Student: The target is a cupin from Alphaproteobacteria, with this sequence: MTAEDIIAALALQPHPEGGWYRETFNSRPDGETRGAMTAIYFLLKKGETSHWHRVTDADEVWSWIAGGALAFSRVPPLQDEDDKPEVEQLTIGMNLAAGEVPQLTVNAGHWQTASARDDFVLVTCVTSPGFIFDSFELAPQDFQPGFIF

The starting design is a 65-residue minibinder: GESAYERELKLNPSEDYLYAIFYVYLQRVMLEEAGGKISKVSKEEIKERIFENWDELVEEWEANQ

The predicted pose of the binder on its target:
């Protein structure tokens, strides 16, 4: 099954940050602007990247479903203009012996990026409180969050 | 590859999908205008620019498909 087959079968749409998604759950009550939780499928084709971004007021859980390993970086926001926060690099996947993790979290306000290098990667992302675009922030194009590498 | 599903989606975008694209696009533009200073990018201004310029944004998006 190819990434294109999965995109069609799960009816995924392009995500503005990169990749493909569809919201599968939203606990928002009628007439309210935000619920307690949202869940999406998220897919990156081989070579695709979720650009550096953050969700300012919600925690997020990434859980691996299928495909290859996903290169993931996260970093806290700067608290002091003189600080350079350390970028944490992880790999989301099922090769546990190699230190890959099938699940990880990103705290509210922390910057994140993800890349599918060798194969497509399908994950679910759950946020709490539920995701709204008012909380989404894209990093500047020249964003340099300290040492990456 | 692009599937037949992917092509049909490009031909018939929902307003919710277009809003998300325009929001992120304008956020990027306004961030550049602010010299990369995230705190100077107003979410209310992003929303105002989308509603005031909807037809122009749709036209530009269509031209780039």
């Amino acid at each position: 099954m190819t990434a294109e087959d999965i995109i069609a079968a799960l009816a995924l749409q392009p995500h503005p940050e990169g990749g493909w998604y569809r919201e599968t759950f939203n606990s928002r009550p009628d007439g309210e602007t935000r619920g307690a939780m949202t869940a999406i499928y998220f897919l990156l084709k081989k070579g695709e990247t979720s650009h550096w971004h953050r969700v300012t007021d919600a925690d997020e859980v990434w859980s691996w479903i299928a495909g290859g390993a996903l290169a993931f970086s996260r970093v806290p926001p700067l608290q002091d203009e003189d600080d350079k926060p350390e970028v944490e690099q992880l790999t989301i996947g099922m090769n546990l012996a190699a230190g890959e993790v099938p699940q990880l979290t990103v705290n509210a306000g922390h910057w994140q990026t993800a890349s599918a290098r060798d194969d497509f990667v399908l994950v679910t992302c759950v946020t709490s409180p539920g995701f709204i675009f008012d909380s989404f922030e894209l990093a500047p194009q020249d964003f340099q969050p300290g040492f990456i590498f | 590859g692009e599937s037949a599903y992917e092509r049909e989606l490009k031909l018939n975008p929902s307003e919710d999908y277009l809003y998300a694209i325009f929001y992120v696009y304008l956020q990027r533009v306004m961030l550049e205008e602010a010299g990369g200073k995230i705190s100077k990018v107003s979410k209310e201004e992003i929303k105002e620019r989308i509603f005031e310029n909807w037809d122009e944004l749709v036209e530009e998006w269509e031209a780039n498909q």

Where do they meet?

Tutor: The binder's second helix lies across target P14, P16 and the stretch from F133 to P140. Its first helix reaches the target's N-terminal region, and its third brings lysines to target D134 and E137. All structures and outcomes here are computed, and none has been measured.

Student: The first variant has A20W, L31W and K47T. Binder A20 touches target F133, L31 touches target P140, and K47 forms a salt bridge with target D134. Is predicted binding tighter, looser or the same?

Tutor: Looser, with no reliable placement on the target. The tryptophans may be too bulky, and threonine cannot keep the salt bridge.

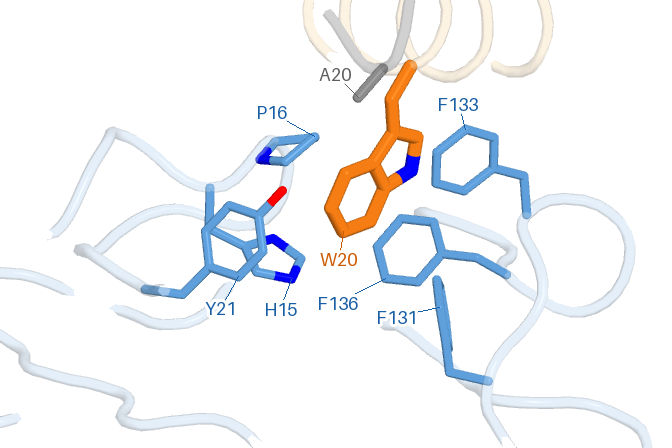
A20W near target P16, F133 and F136, with the old side chain gray, the new one orange and target residues blue. The close-ups each come from a single predicted structure, whose polar contacts are dashed; a bond that most other predictions lack is treated as absent in the text.

Student: Next come G1Y, L9Y and Q27V. G1 grazes target E4 and K45, L9 meets target Q13 and P14, and Q27 hydrogen-bonds to the backbone of target F136 and L138. A help, a hindrance or neither?

Tutor: A predicted hindrance, leaving the binding mode uncertain. Valine's side chain cannot make those hydrogen bonds, which may contribute.

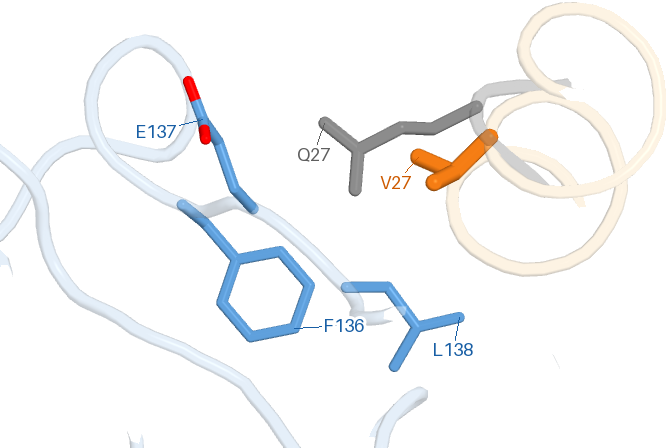
Q27V laid onto the earlier design's pose, beside target F136, E137 and L138.

Student: E6 contacts target W20 and K45, V24 rests on target P16 and F136, and K43 engages target D134 and E137. Do E6F, V24M and K43Q strengthen or weaken the complex?

Tutor: They are predicted to weaken it, and no dependable arrangement emerges. Removing the salt bridges of binder E6 and K43 is a plausible cause.

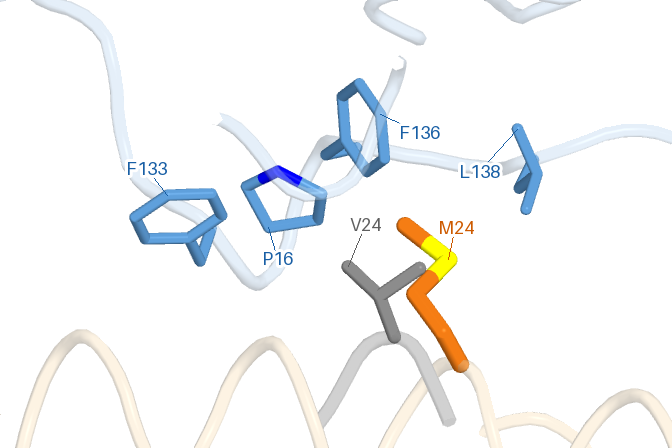
V24M among target P16, F133, F136 and L138.

Student: R7K, D16K and E62K replace residues without steady target contacts. Where does this variant stand against the best design so far?

Tutor: Behind it in predicted binding, with no convincing fit. The contacts don't explain why.

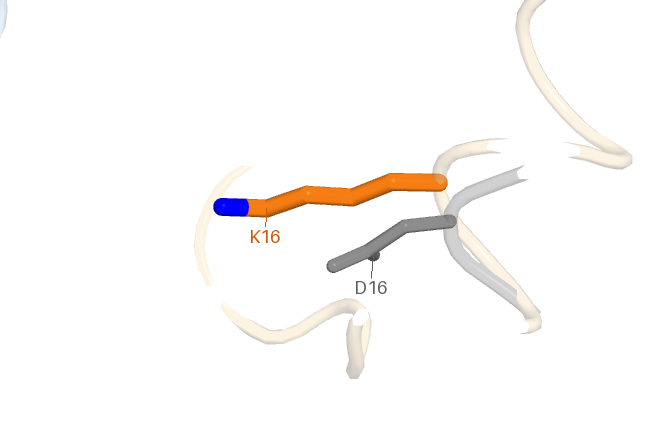
D16K, with no target residue close enough to draw.

Student: Y5 touches target I7, A8, A11 and L12, V24 meets target P16 and F136, and binder R28 leans on target L138. True or false: Y5L, V24F and R28L would cost binding.

Tutor: True, predicted binding falls, and the placement is unclear. Leucine loses Y5's hydrogen bonds to the target backbone, and phenylalanine might crowd position 24.

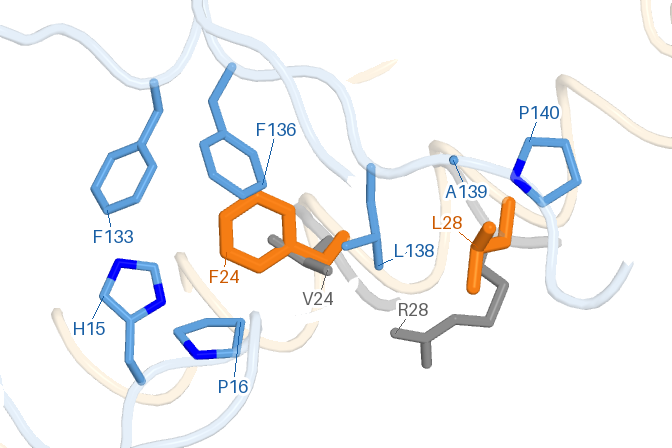
V24F and R28L near target P16, F133, F136 and L138.

Student: Y17N, Y23M and K47P replace residues touching target P14, F133 and D134, respectively. Tighter, looser or the same?

Tutor: Looser, by prediction, with no trustworthy complex. Aromatic packing may suffer, and proline could disrupt the third helix.

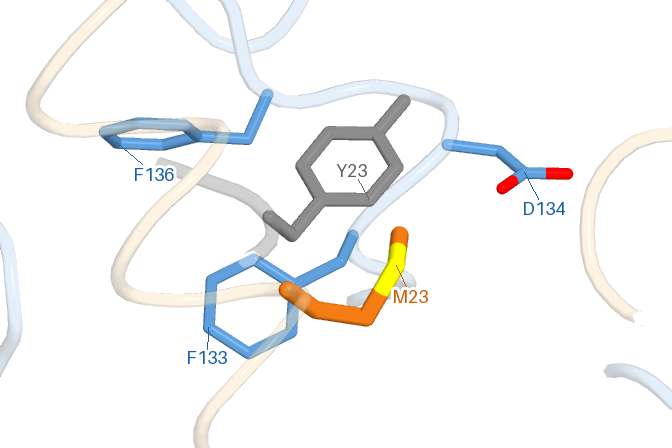
Y23M laid onto the earlier design's pose, near target F133, D134 and F136.

Student: What about D16E, M30I and V58T, where none of the old residues steadily touches the target? Help, hindrance or neither?

Tutor: A predicted help, so all three carry forward. Binder E16 just reaches target R28, perhaps through its extra length. Binder I21 gains packing against target P16, and V24 against target L138, while Y5 loses some contacts and E8 nears the like-charged target D134. No replacement can take sole credit.

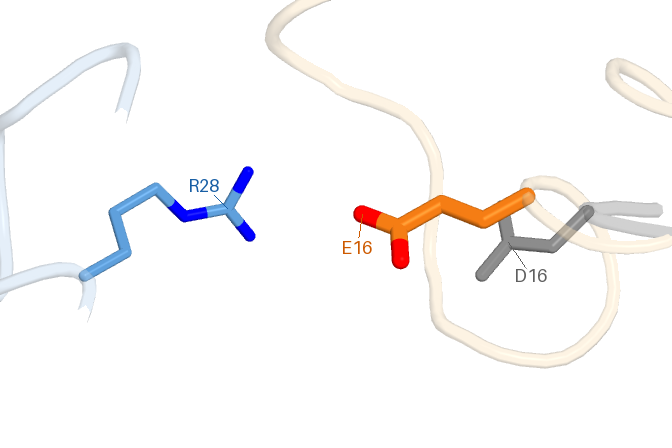
D16E beside target R28.

Student: I21 now touches target P16, while binder K37 and V41 have no steady partner. Do I21Y, K37D and V41L strengthen or weaken the complex?

Tutor: They weaken the modelled complex. The tyrosine still meets target P16, and Y23 gains contact with target D134, but V24 loses target L138. The larger ring may shift the helix.

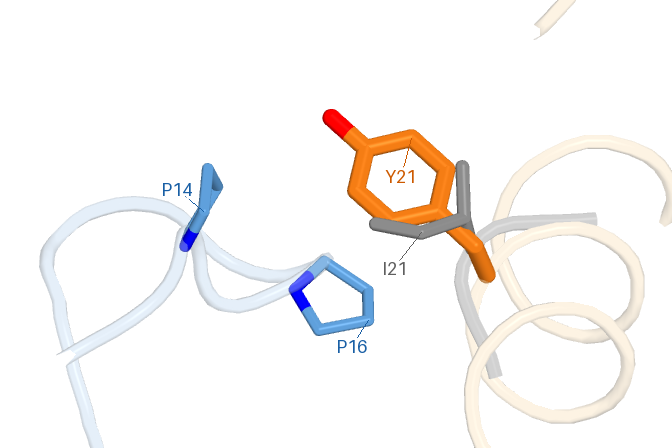
I21Y beside target P14 and P16.

Student: Y23 rests on target F133, G36 brushes target P140, and K43 hydrogen-bonds to target D134's backbone. Where do Y23I, G36N and K43H leave the design?

Tutor: Far behind in predicted binding, without a reliable placement. Histidine may lack lysine's reach, and isoleucine may cover target F133 less well.

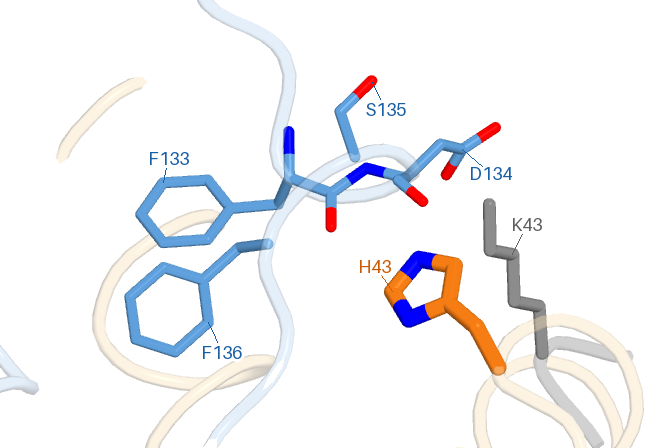
K43H laid onto the earlier design's pose, near target F133 through F136.

Student: A20 touches target F133, while binder A34 and K37 make no lasting contact. True or false: A20N, A34Y and K37F would cost binding.

Tutor: True, the predicted loss is large, and the binding mode is unresolved. Asparagine may be too big or polar beside that phenylalanine.

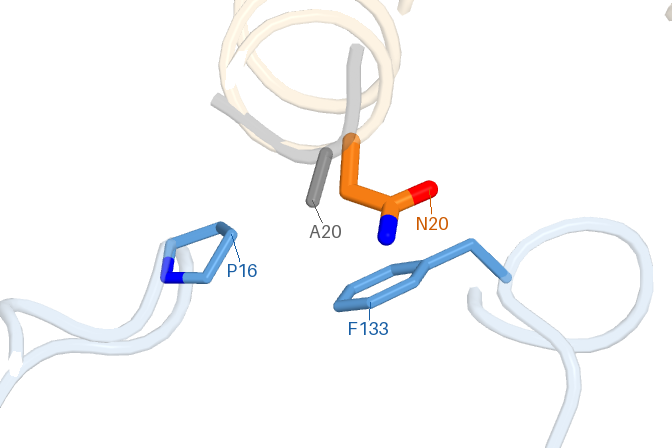
A20N near target P16 and F133.

Student: E8 lies near target D134, L31 now only skims target L138 through P140, and K43 holds target D134's backbone. Your verdict on E8H, L31G and K43A?

Tutor: Much looser in the prediction, with no settled fit. Alanine cannot make lysine's hydrogen bond, and glycine may destabilize the second helix.

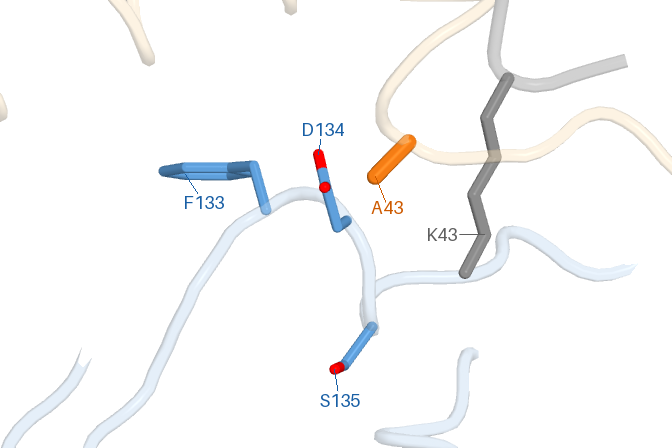
K43A laid onto the earlier design's pose, beside target F133, D134 and S135.

Student: A20 sits against target F133, and binder L26 has no steady contact. Are A20G and L26I a help, a hindrance or neither?

Tutor: A help to predicted binding, and both are kept. G20 only brushes target P16 and F133, while Y23 gains packing against target D134. Removing the methyl may let the helix settle better, though L26I could also contribute.

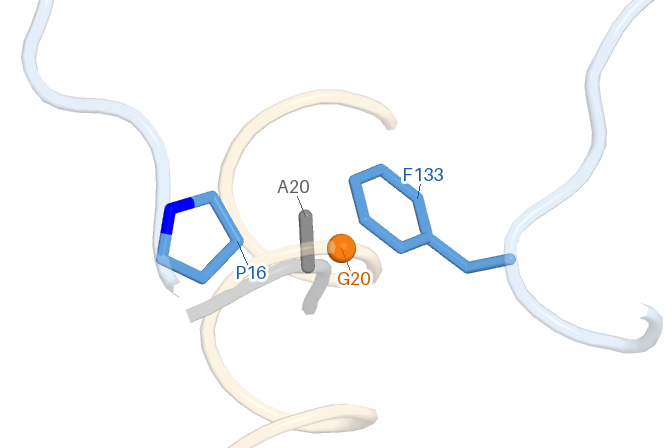
A20G beside target P16 and F133.

Student: E8 is still near target D134, while binder E48 and W61 lack steady contacts. Do E8H, E48R and W61Y strengthen or weaken the complex?

Tutor: They strengthen the modelled complex, making this the best design so far. H8 lightly touches target D134, and Y23 hydrogen-bonds to that residue's backbone, although E16 loses a salt bridge with target R28. Relief of charge repulsion is a plausible reason. The earlier variant with E8H may have suffered from its other replacements.

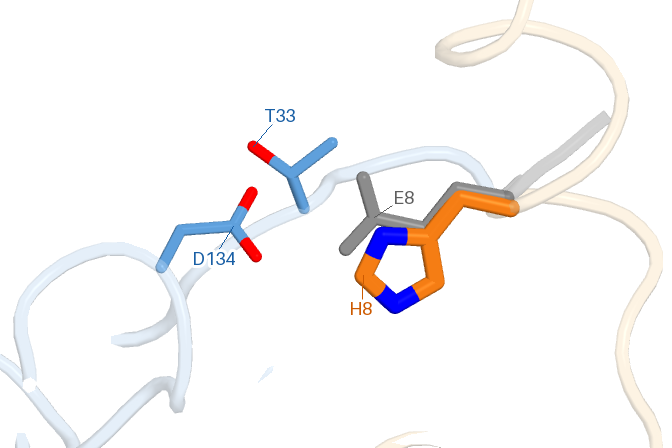
E8H near target T33 and D134.

Student: Binder P13 has no steady contact, and G20 grazes target P16 and F133. Where does a variant with P13A and G20D stand?

Tutor: Far behind, by prediction. Binder A13 makes no steady contact either, and D20 presses against target F133. Burying a charge beside that ring is probably costly.

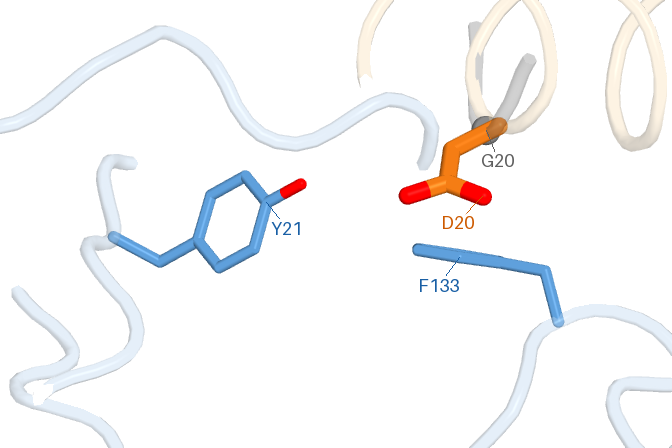
G20D beside target Y21 and F133.

Student: Q27 hydrogen-bonds to the backbone of target F136 and L138, and binder K47 pairs with target D134. True or false: Q27F and K47R would cost binding.

Tutor: True, predicted binding drops sharply. Binder R47 keeps the salt bridge and F27 lies against target E137 and L138, but the hydrogen bonds are gone, and binder R28 loses a salt bridge with target E17. Packing alone probably cannot stand in for glutamine's amide.

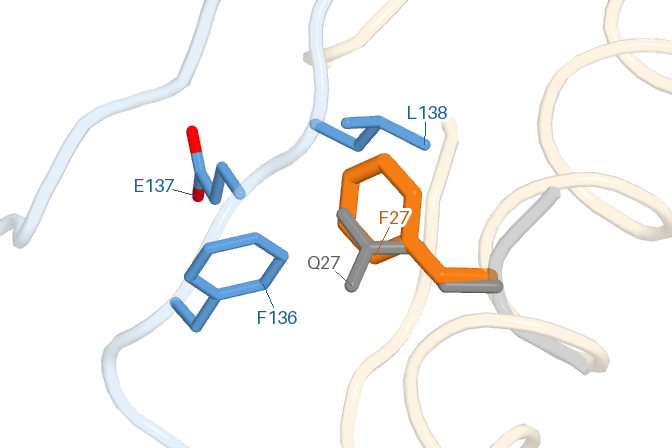
Q27F beside target F136, E137 and L138.

Student: L9 now touches target T33, and L31 target P140. Y17 meets target Q13 and Y21 and hydrogen-bonds to target P14's backbone. With L9Y, Y17S and L31I, is binding tighter, looser or the same?

Tutor: Much looser, as modelled. Y9 keeps target T33, but Y5 loses it, I31 shifts to target L138, and S17 has no steady partner. Serine is probably too short to do tyrosine's job.

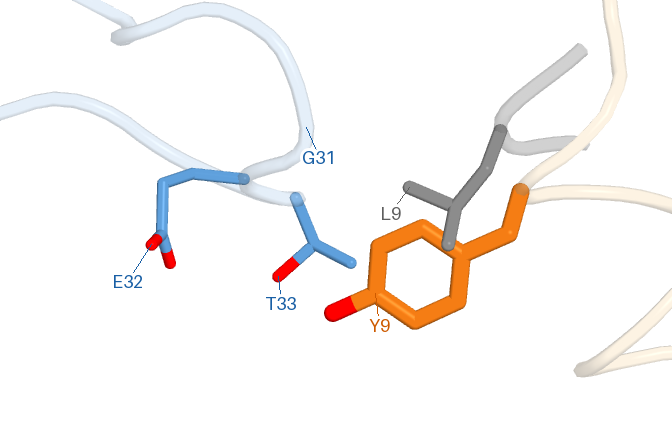
L9Y beside target G31, E32 and T33.

Student: H8 skims target D134, G20 brushes target P16 and F133, and I21 rests on target P16. Are H8M, G20N and I21Y a help, a hindrance or neither?

Tutor: A large predicted hindrance. Binder M8 has no steady partner, N20 meets target F133, and binder Y21 stays on target P16. L31 gains target L138, but L9 loses target T33, and both Y23's hydrogen bond and K43's packing at target D134 disappear. Extra bulk at positions 20 and 21 may push the helix out of place.

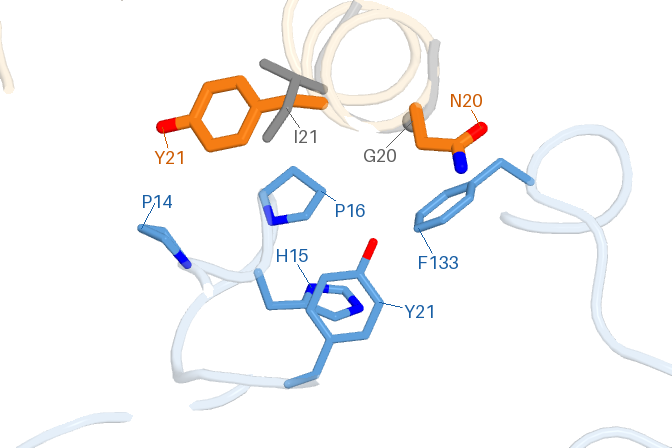
G20N and I21Y near target P14, P16, Y21 and F133.

Student: Q27 bonds to the target backbone at F136 and L138, and binder K43 does so at target D134. Do Q27I and K43N strengthen or weaken the complex?

Tutor: They are predicted to weaken it greatly, leaving no clear placement. Isoleucine has no polar tip, and asparagine is probably too short to substitute for lysine.

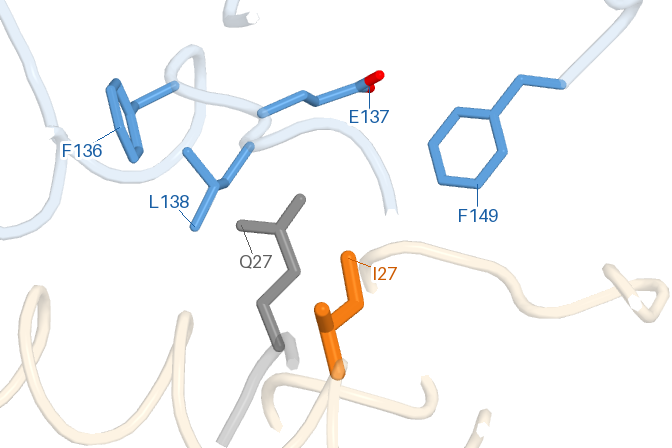
Q27I near target F136, E137 and L138.

Student: Binder Y19 hydrogen-bonds to target D134, Q27 holds the same target backbone as before, and I38 sits against target W111 and P140. Where do Y19R, Q27V and I38M leave the design?

Tutor: Far behind the best design so far in predicted binding, with the arrangement uncertain. Losing glutamine's hydrogen bonds is again a likely cause, though the other replacements may add to it.

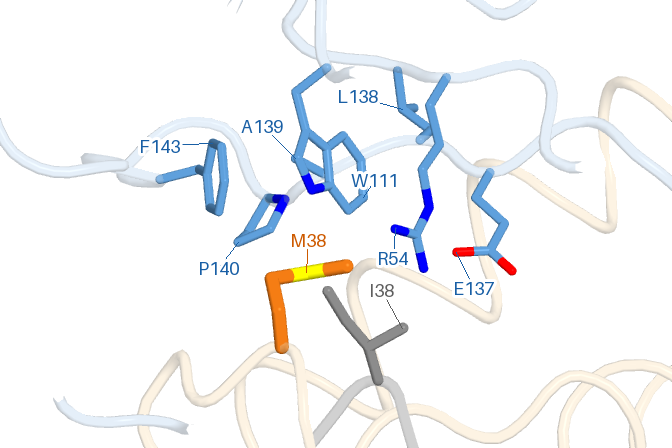
I38M near target R54, W111 and P140.

Student: Which design is best overall?

Tutor: The one carrying E8H, D16E, A20G, L26I, M30I, E48R, V58T and W61Y: GESAYERHLKLNPSEEYLYGIFYVYIQRVILEEAGGKISKVSKEEIKRRIFENWDELTEEYEANQ

It is predicted to bind far better than the start, and its interface is modelled with confidence.

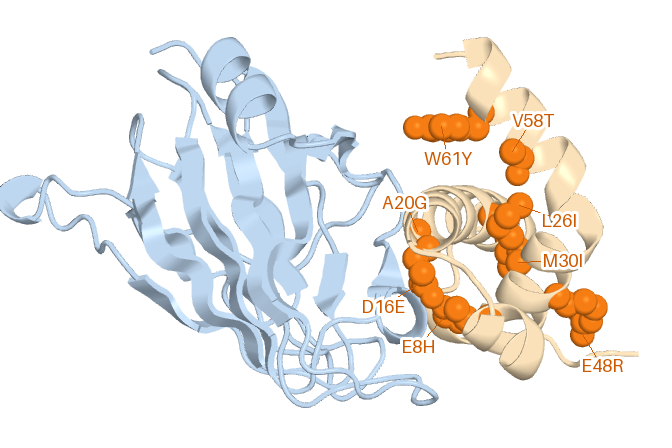
The whole final complex, with the target pale blue, the binder pale orange and side chains that differ from the start as orange spheres.

Student: So what does this target want from a binder?

Tutor: The predictions favor a helix lying close against target P16 and F133, with glycine at binder position 20 and modest hydrophobic side chains at I21 and V24. Around it, they favor polar groups that reach the target backbone: Q27 to target F136 and L138, Y17 to target P14, and Y23 and K43 to target D134. That aspartate also pairs with binder Y19 and K47, and probably prefers no acid at binder position 8. Binder R28 answers target E17, binder L31 and I38 cover target P140, and binder Y5 and L9 rest on target T33.

Since replacements always come in groups, each lesson is an inference. Still, the predictions argue against bulk at binder positions 20, 21 and 24, smaller side chains at 17 and 23, a shorter residue at 43, and a hydrophobic one in place of Q27.